User: Which surface of the flagellar protein FliT from Halomonas does this 92-residue minibinder cover?

Target: MMKTNAGGPEAVIAGYAQLQKQVAVMLELARSGEWETLIKRQTDYLQLAERLRRLDAEAPLSDSDAERKAELLESILADDMAIREQLMMRRDELGQLMGSTRRKRELHRSYGRQASSVASASDDFGQGIS

Starting binder: MTEKEKRLFEILYKDLDEEEVEELLEFYEEVLEELGSKDLEFKKLAKYYYEKFKEYKDKNVDSVQDVIIARSYFTLALRAAIIGIQKEYFKQ

A model of the two together, with the target as the first chain:
Amino acid sequence: MMKTNAGGPEAVIAGYAQLQKQVAVMLELARSGEWETLIKRQTDYLQLAERLRRLDAEAPLSDSDAERKAELLESILADDMAIREQLMMRRDELGQLMGSTRRKRELHRSYGRQASSVASASDDFGQGIS
Amino acid sequence: MTEKEKRLFEILYKDLDEEEVEELLEFYEEVLEELGSKDLEFKKLAKYYYEKFKEYKDKNVDSVQDVIIARSYFTLALRAAIIGIQKEYFKQ
């Protein structure tokens, strides 16, 4: 349960500070490989971010509060990018484990048309659930 | 928007590469096919979040805060795909 200020500049800054705390927790989970827990935390983070966007739109900030908000956003961004890097590292690790399969599929594509399930997968993706 | 916020907006917005998600989902499909798996739970979840990302990005991104929300959907799509791939690969 998020303890929130009702509104105003202090509530906005506190909200960004809470986002910063949450993304730091998520980065720790990513480094520990706890990906399913990370998804649950990310959805809570998203809900907080959406609420904060509405609060921020209603509260003009002084120059000093705006600067503090930007510093919090930089920290949030840095951790978010680090989480993404962890995900991409994991993708590459899994790709190496499946590397002979991937290389085999690429060779089949190069030498001629195999049933191009990958192109169908792109079509399926376009039809995907919303 | 402050100068710091403009810089953050540009960094955050340029970093949203749709091909990164699409390539990962393509790889996921290859994993499912190779392993003969019919468990599509996380693939459907990843597709759901990716569609939410695209909807949000196209209609609602006019501030750093909106970009953070769009990035959250983007990251959720990547995370769901990675989890699905791992589950299949280590399922044995």

Model: It covers a long helical surface where leucines and methionines lie among charged residues. Binder helix 4 runs from target Y16 and R53 past Q42 to L94 and M98. Helix 1 meets target L73 and L77, while helix 2 follows the target from R84 to R105. All structures here are modelled, and the effects on binding are computed from them, not measured.

User: What does the mutant E51R with R71K do? Binder E51 has no stable target contact, and R71 in helix 4 pairs with target D80, close to the like charge of R84.

Model: Predicted binding is essentially unchanged, so the start remains the running best. R51 also stays off the target, and K71 keeps both charged neighbours. Either positive side chain seems adequate at 71.

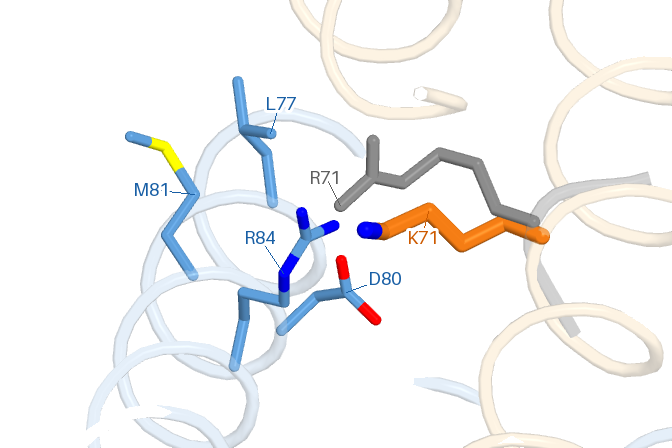
Binder R71K is shown with target L77, D80, M81 and R84, with the old side chain gray, the new one orange and target residues blue. These views use one predicted model apiece and draw its polar contacts as dashes; some don't hold up in repeat predictions, and the text doesn't count them.

User: And E20H with F27R, in helix 2? E20 forms a salt bridge with target R84 and touches M88, while F27 lies against target L94, G95 and M98.

Model: Computed binding holds level, and neither is kept. H20 touches target M88 and hydrogen bonds to R91, while R27 retains only target M98. New salt bridges from binder E30 and E34 to target R102 and R105 may offset the lost packing.

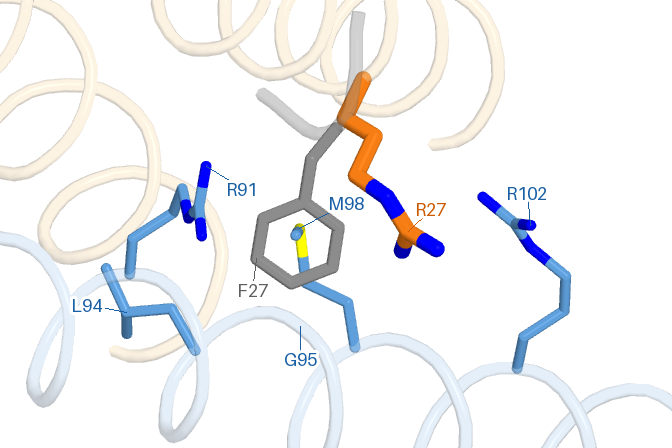
Binder F27R is shown near target R91, L94, G95, M98 and R102.

User: What about E29R with E33R? Neither helix 2 glutamate has a lasting target contact.

Model: No real change is predicted, so the start stays. Neither arginine engages the target, which probably explains why reversing these charges matters little, although binder E34 gains a salt bridge to target R102.

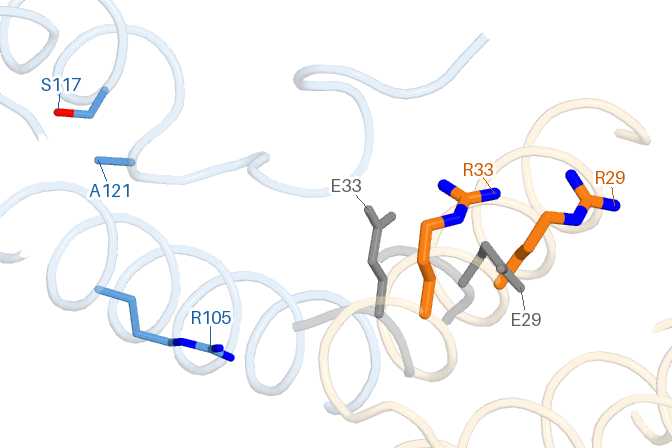
Binder E29R and E33R appear with target R105, S117 and A121.

User: How about L12Y with E26F? L12 in helix 1 rests on target L77, and E26 in helix 2 is off the interface.

Model: Predicted binding is greatly improved, making this the running best. Y12 keeps target L77 and reaches M81, while binder S72 and T75 gain contacts with target Y45 and Q42. F26 finds no partner, so the larger ring at 12 covering more hydrophobic surface is the likelier cause, though the pair does not isolate it.

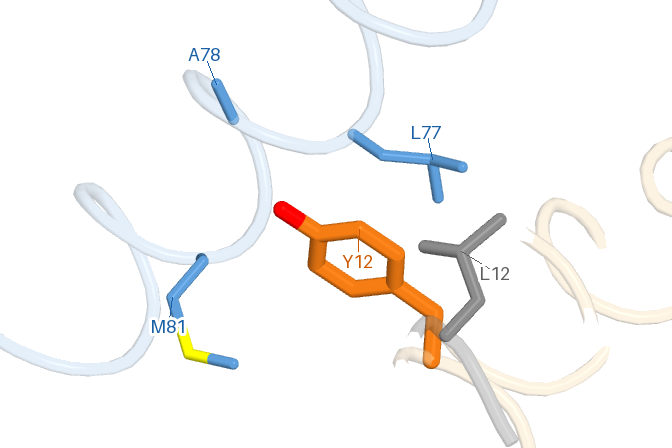
Binder L12Y is shown beside target L77, A78 and M81.

User: What follows from F26E with Y89I? F26 is away from the target, and Y89, near the end of helix 4, touches target L97 and M98.

Model: Computed binding goes up, and the running best now carries L12Y and Y89I. I89 sits against target L94 and M98, where a compact, branched side chain may fit better. The restored E26 makes no contact, and the phenylalanine appears dispensable.

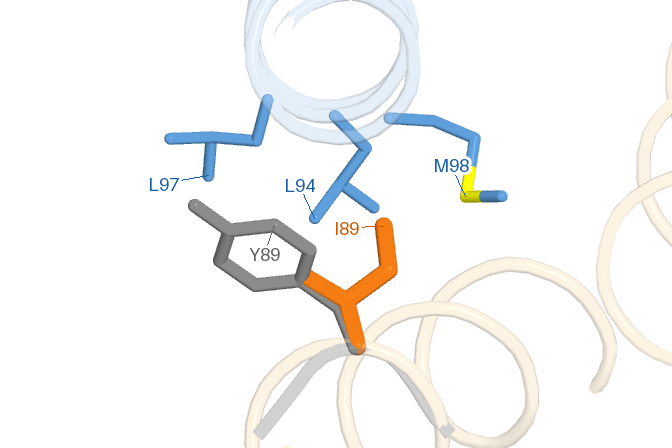
Binder Y89I is shown with target L94, L97 and M98.

User: And Y12V with L35M? Y12 spans target L77 and M81, and L35 in helix 2 meets target M98.

Model: This pair is expected to hurt and is dropped. M35 still meets target M98, but V12 reaches only L77. That supports the idea that position 12 needs enough length to cover target M81.

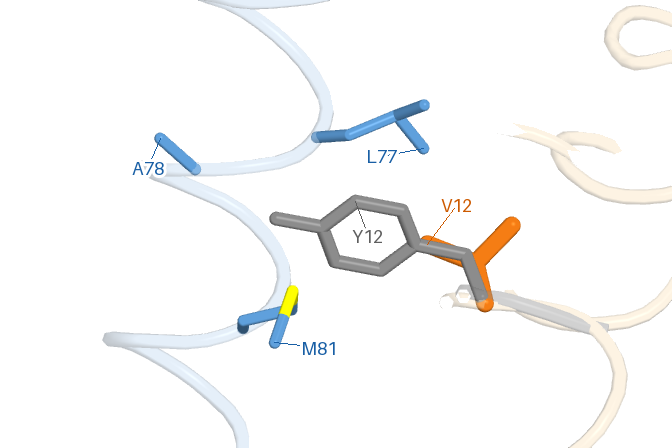
Binder Y12V appears beside target L77, A78 and M81.

User: What about I82V with Q86W, in helix 4? I82 contacts target R90, R91 and L94. Q86 hydrogen bonds to target R90 and touches L94.

Model: Predicted binding is reduced, so the running best stands. V82 contacts target L87 and R90, and W86 lies against target R90 and L94 without the hydrogen bond. Less hydrophobic bulk at 82 or an awkward ring at 86 could be responsible.

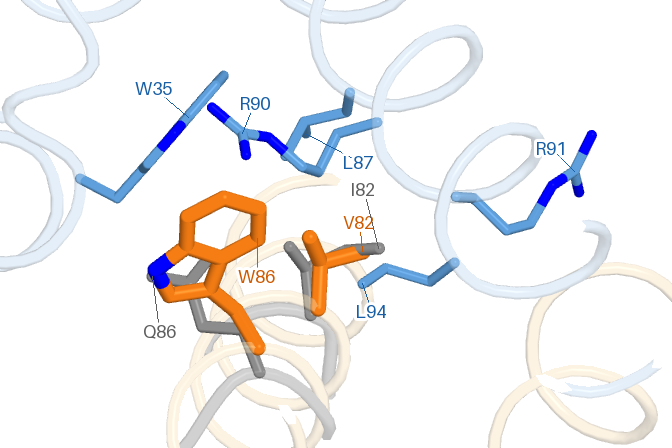
Binder I82V and Q86W are shown among target W35, L87, R90, R91 and L94.

User: How does Q65F with I68L fare? Early in helix 4, Q65 hydrogen bonds to target Y16 and D56, while I68 nestles against target Y45, I76 and L77.

Model: Computed binding goes down sharply, and neither is kept. F65 touches target Y16, L52, R53 and D56, but its ring cannot make those hydrogen bonds. L68 keeps target L77 and trades Y45 and I76 for L73. Both the lost polar bonds and the altered branching may contribute.

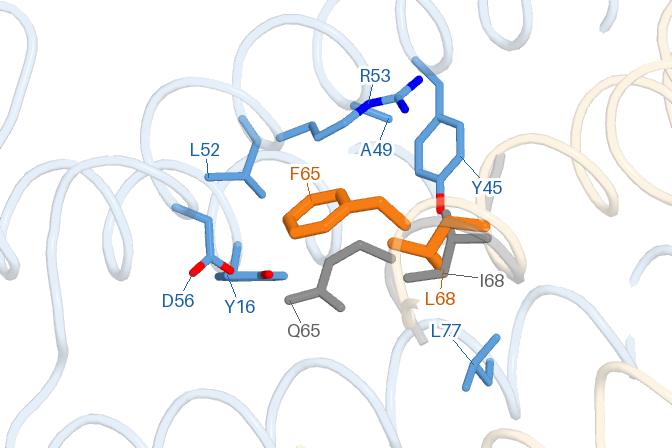
Binder Q65F and I68L appear with target Y16, Y45, R53, D56 and L77.

User: And L16I with E20D? Loop residue L16 only grazes target R84, with which binder E20 forms a salt bridge.

Model: Predicted binding is about the same, leaving the running best in place. I16 has no persistent contact, while D20 keeps the bridge and touches target M88. The shorter acid apparently suffices.

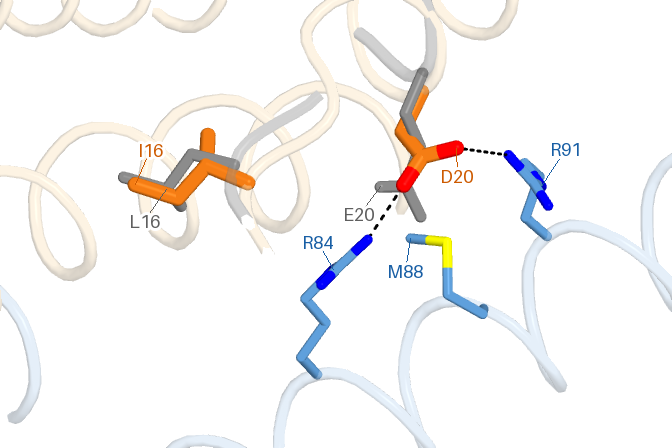
Binder L16I and E20D are shown near target R84, M88 and R91.

User: What of E5Q with Q86F? E5 in helix 1 pairs with target K69 and touches L73. Q86 hydrogen bonds to target R90 and contacts L94.

Model: The mutant is expected to hurt badly and is set aside. Q5 loses its hold on the target, and F86 touches target R90 and L94 with no hydrogen bond. Losing polar links at both ends of the interface may explain the drop.

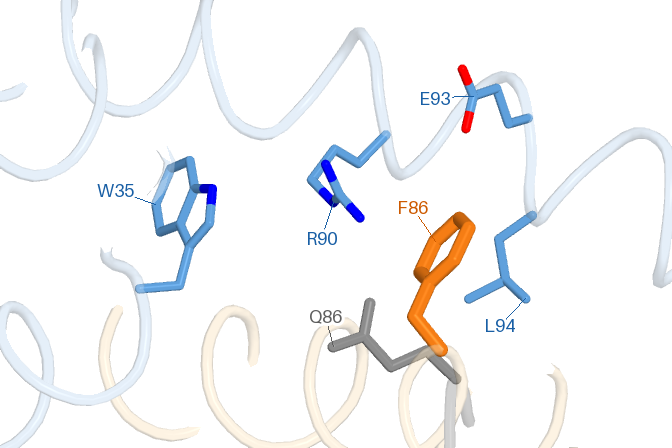
Binder Q86F is shown with target W35, R90, E93 and L94.

User: What happens with E20Y and V64Y? E20 pairs with target R84, and V64 in helix 4 leans on target L73.

Model: Predicted binding is greatly reduced, so neither carries forward. Each tyrosine keeps its predecessor's neighbour, but Y20 forms no salt bridge. Binder E5 and L8 also lose target L73, and E5 loses its bridge to target K69, suggesting that the bulky Y64 crowds helix 1.

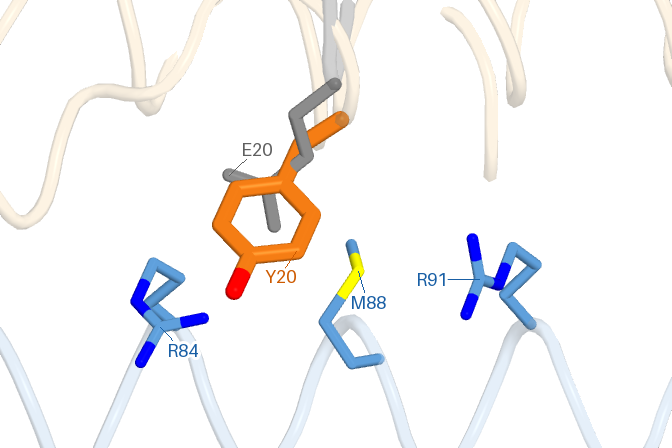
Binder E20Y appears beside target R84, M88 and R91.

User: And Q65W with R79L? Q65 hydrogen bonds to target Y16 and D56. R79, midway along helix 4, hydrogen bonds to target Q42 and the L38 backbone, and touches I39 and L87.

Model: Computed binding hardly moves, and the running best is retained. W65 preserves the hydrogen bonds and adds contact with target L19, A49 and L52. Unlike phenylalanine, tryptophan has a ring NH, so hydrogen bonding may matter more than size here. L79 keeps the arginine's neighbours but loses its hydrogen bonds, so a gain at one site could hide a loss at the other.

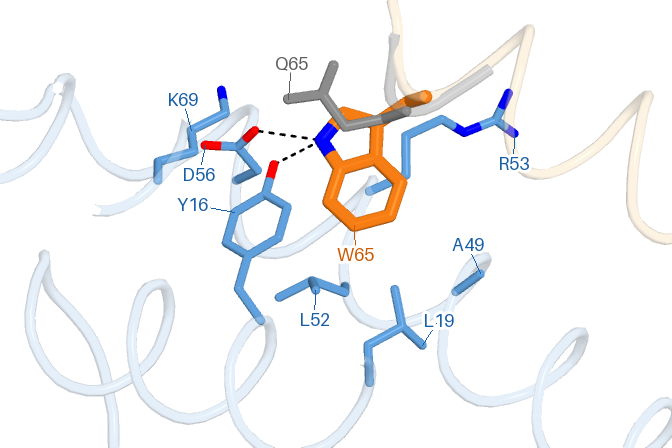
Binder Q65W is shown among target Y16, L19, A49, L52, R53 and D56.

User: How about L8K with Q65D? L8 in helix 1 lies against target L73, E74 and L77, while Q65 bonds to target Y16 and D56.

Model: Computed binding goes down steeply, and both are discarded. K8 leaves the largely hydrophobic patch, and binder K4 and E5 lose their salt bridges. D65 still bonds to target Y16 and pairs with K69, but sits near the negative D56. Each new charge is plausibly ill suited to its surroundings.

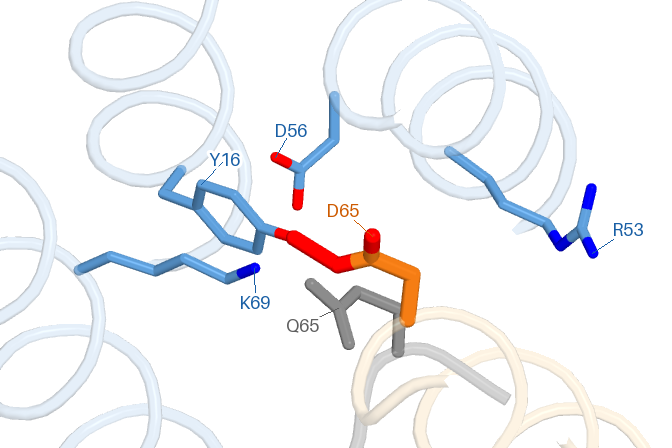
Binder Q65D appears with target Y16, R53, D56 and K69.

User: What does L24K with L45N do? L24 in helix 2 rests on target R91, and L45 in helix 3 just brushes target I39.

Model: It is expected to hurt, so the running best stays. K24 shifts to target M88, N45 has no stable contact, and binder F27 loses target L94, G95 and M98. A lysine near this arginine-rich stretch of the target may unsettle helix 2.

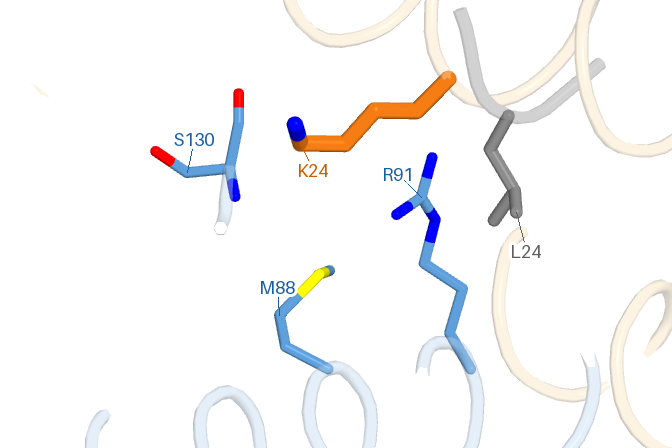
Binder L24K is shown near target M88 and R91.

User: And F74R with Q86R, in helix 4? F74 lies against target R84, while Q86 hydrogen bonds to target R90 and touches L94.

Model: The pair is expected to help, and both join the running best. R74 sits near the like charge of target R84, and R86 keeps only target L94, so the local contacts do not explain the gain. Elsewhere, binder E34 gains a salt bridge to target R102 and binder T2 meets target A66. Neither substitution can be credited alone.

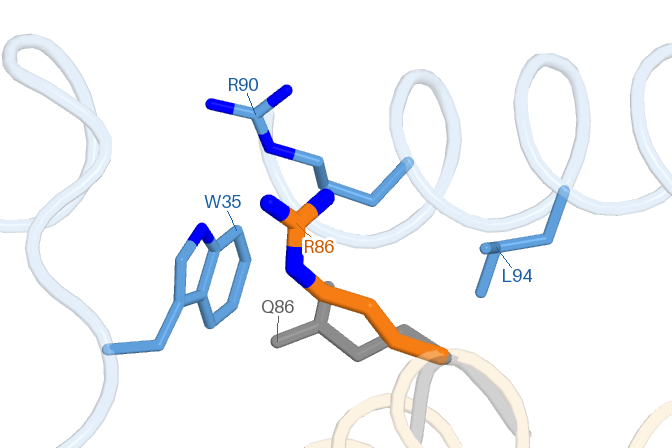
Binder Q86R is shown with target W35, R90 and L94.

User: What about E5Q with I69L? E5 pairs with target K69 and touches L73, and I69 in helix 4 fits among target L46, A49, E50 and R53.

Model: Predicted binding is reduced, and neither is adopted. Q5 exchanges the salt bridge for a hydrogen bond to the backbone of target A66 and contact with A70. L69 no longer reaches target L46. The missing charge, the changed shape or both may be the cause.

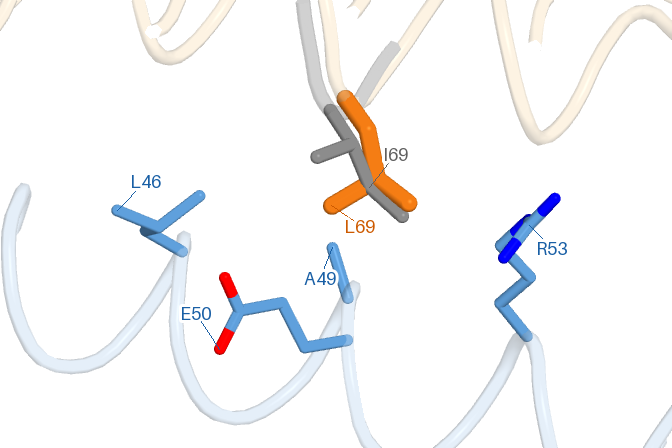
Binder I69L appears among target L46, A49, E50 and R53.

User: How does E5Y with D15P fare? E5 forms its salt bridge with target K69, and loop residue D15 forms one with target R84.

Model: Computed binding goes down a long way, so the running best holds. Y5 lies against target K69 and L73, while P15 has no lasting contact. Losing the salt bridges is the likely cost, and proline may also distort the loop.

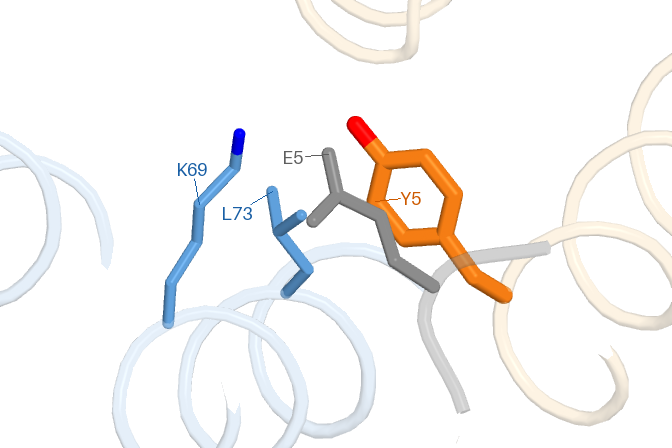
Binder E5Y is shown beside target K69 and L73.

User: Which design comes out best overall?

Model: It carries L12Y, F74R, Q86R and Y89I, and its predicted binding is far better than that of the start, with a confidently modelled interface.

Its sequence is: MTEKEKRLFEIYYKDLDEEEVEELLEFYEEVLEELGSKDLEFKKLAKYYYEKFKEYKDKNVDSVQDVIIARSYRTLALRAAIIGIRKEIFKQ

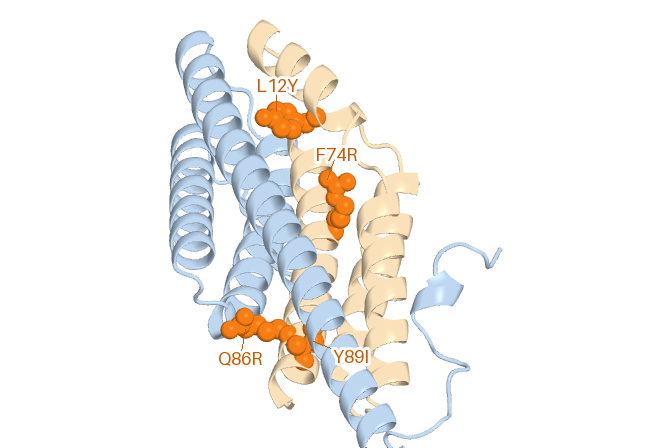
The whole final complex shows the target in pale blue and the binder in pale orange, with side chains that differ from the start as orange spheres.

User: What does this target want from a binder?

Model: The predictions favor a hydrophobic strip with polar anchors, though paired substitutions make each position's role an inference. In helix 1, they favor a nonpolar L8 against target L73 and L77, and a large Y12 reaching target M81. Along helix 4, they favor a small V64 and isoleucines at 68, 69, 82 and 89, the last against target L94 and M98. In helix 2, L24 and F27 cover target R91 through M98.

The preferred anchors are acids at binder 5, facing target K69, and at binder 15 and 20, facing target R84. Binder 65 does best as an uncharged hydrogen bonding partner for target Y16 and D56. Binder 71 accepts arginine or lysine opposite target D80, and arginines at binder 74 and 86 are favored together, for unclear reasons.

On the binder, the predictions argue against lysine at 8 or 24, valine at 12, phenylalanine or aspartate at 65, aromatic rings at 64 or 86, and removing the acids at 5 and 15. Reversing charges away from the interface is expected to do little.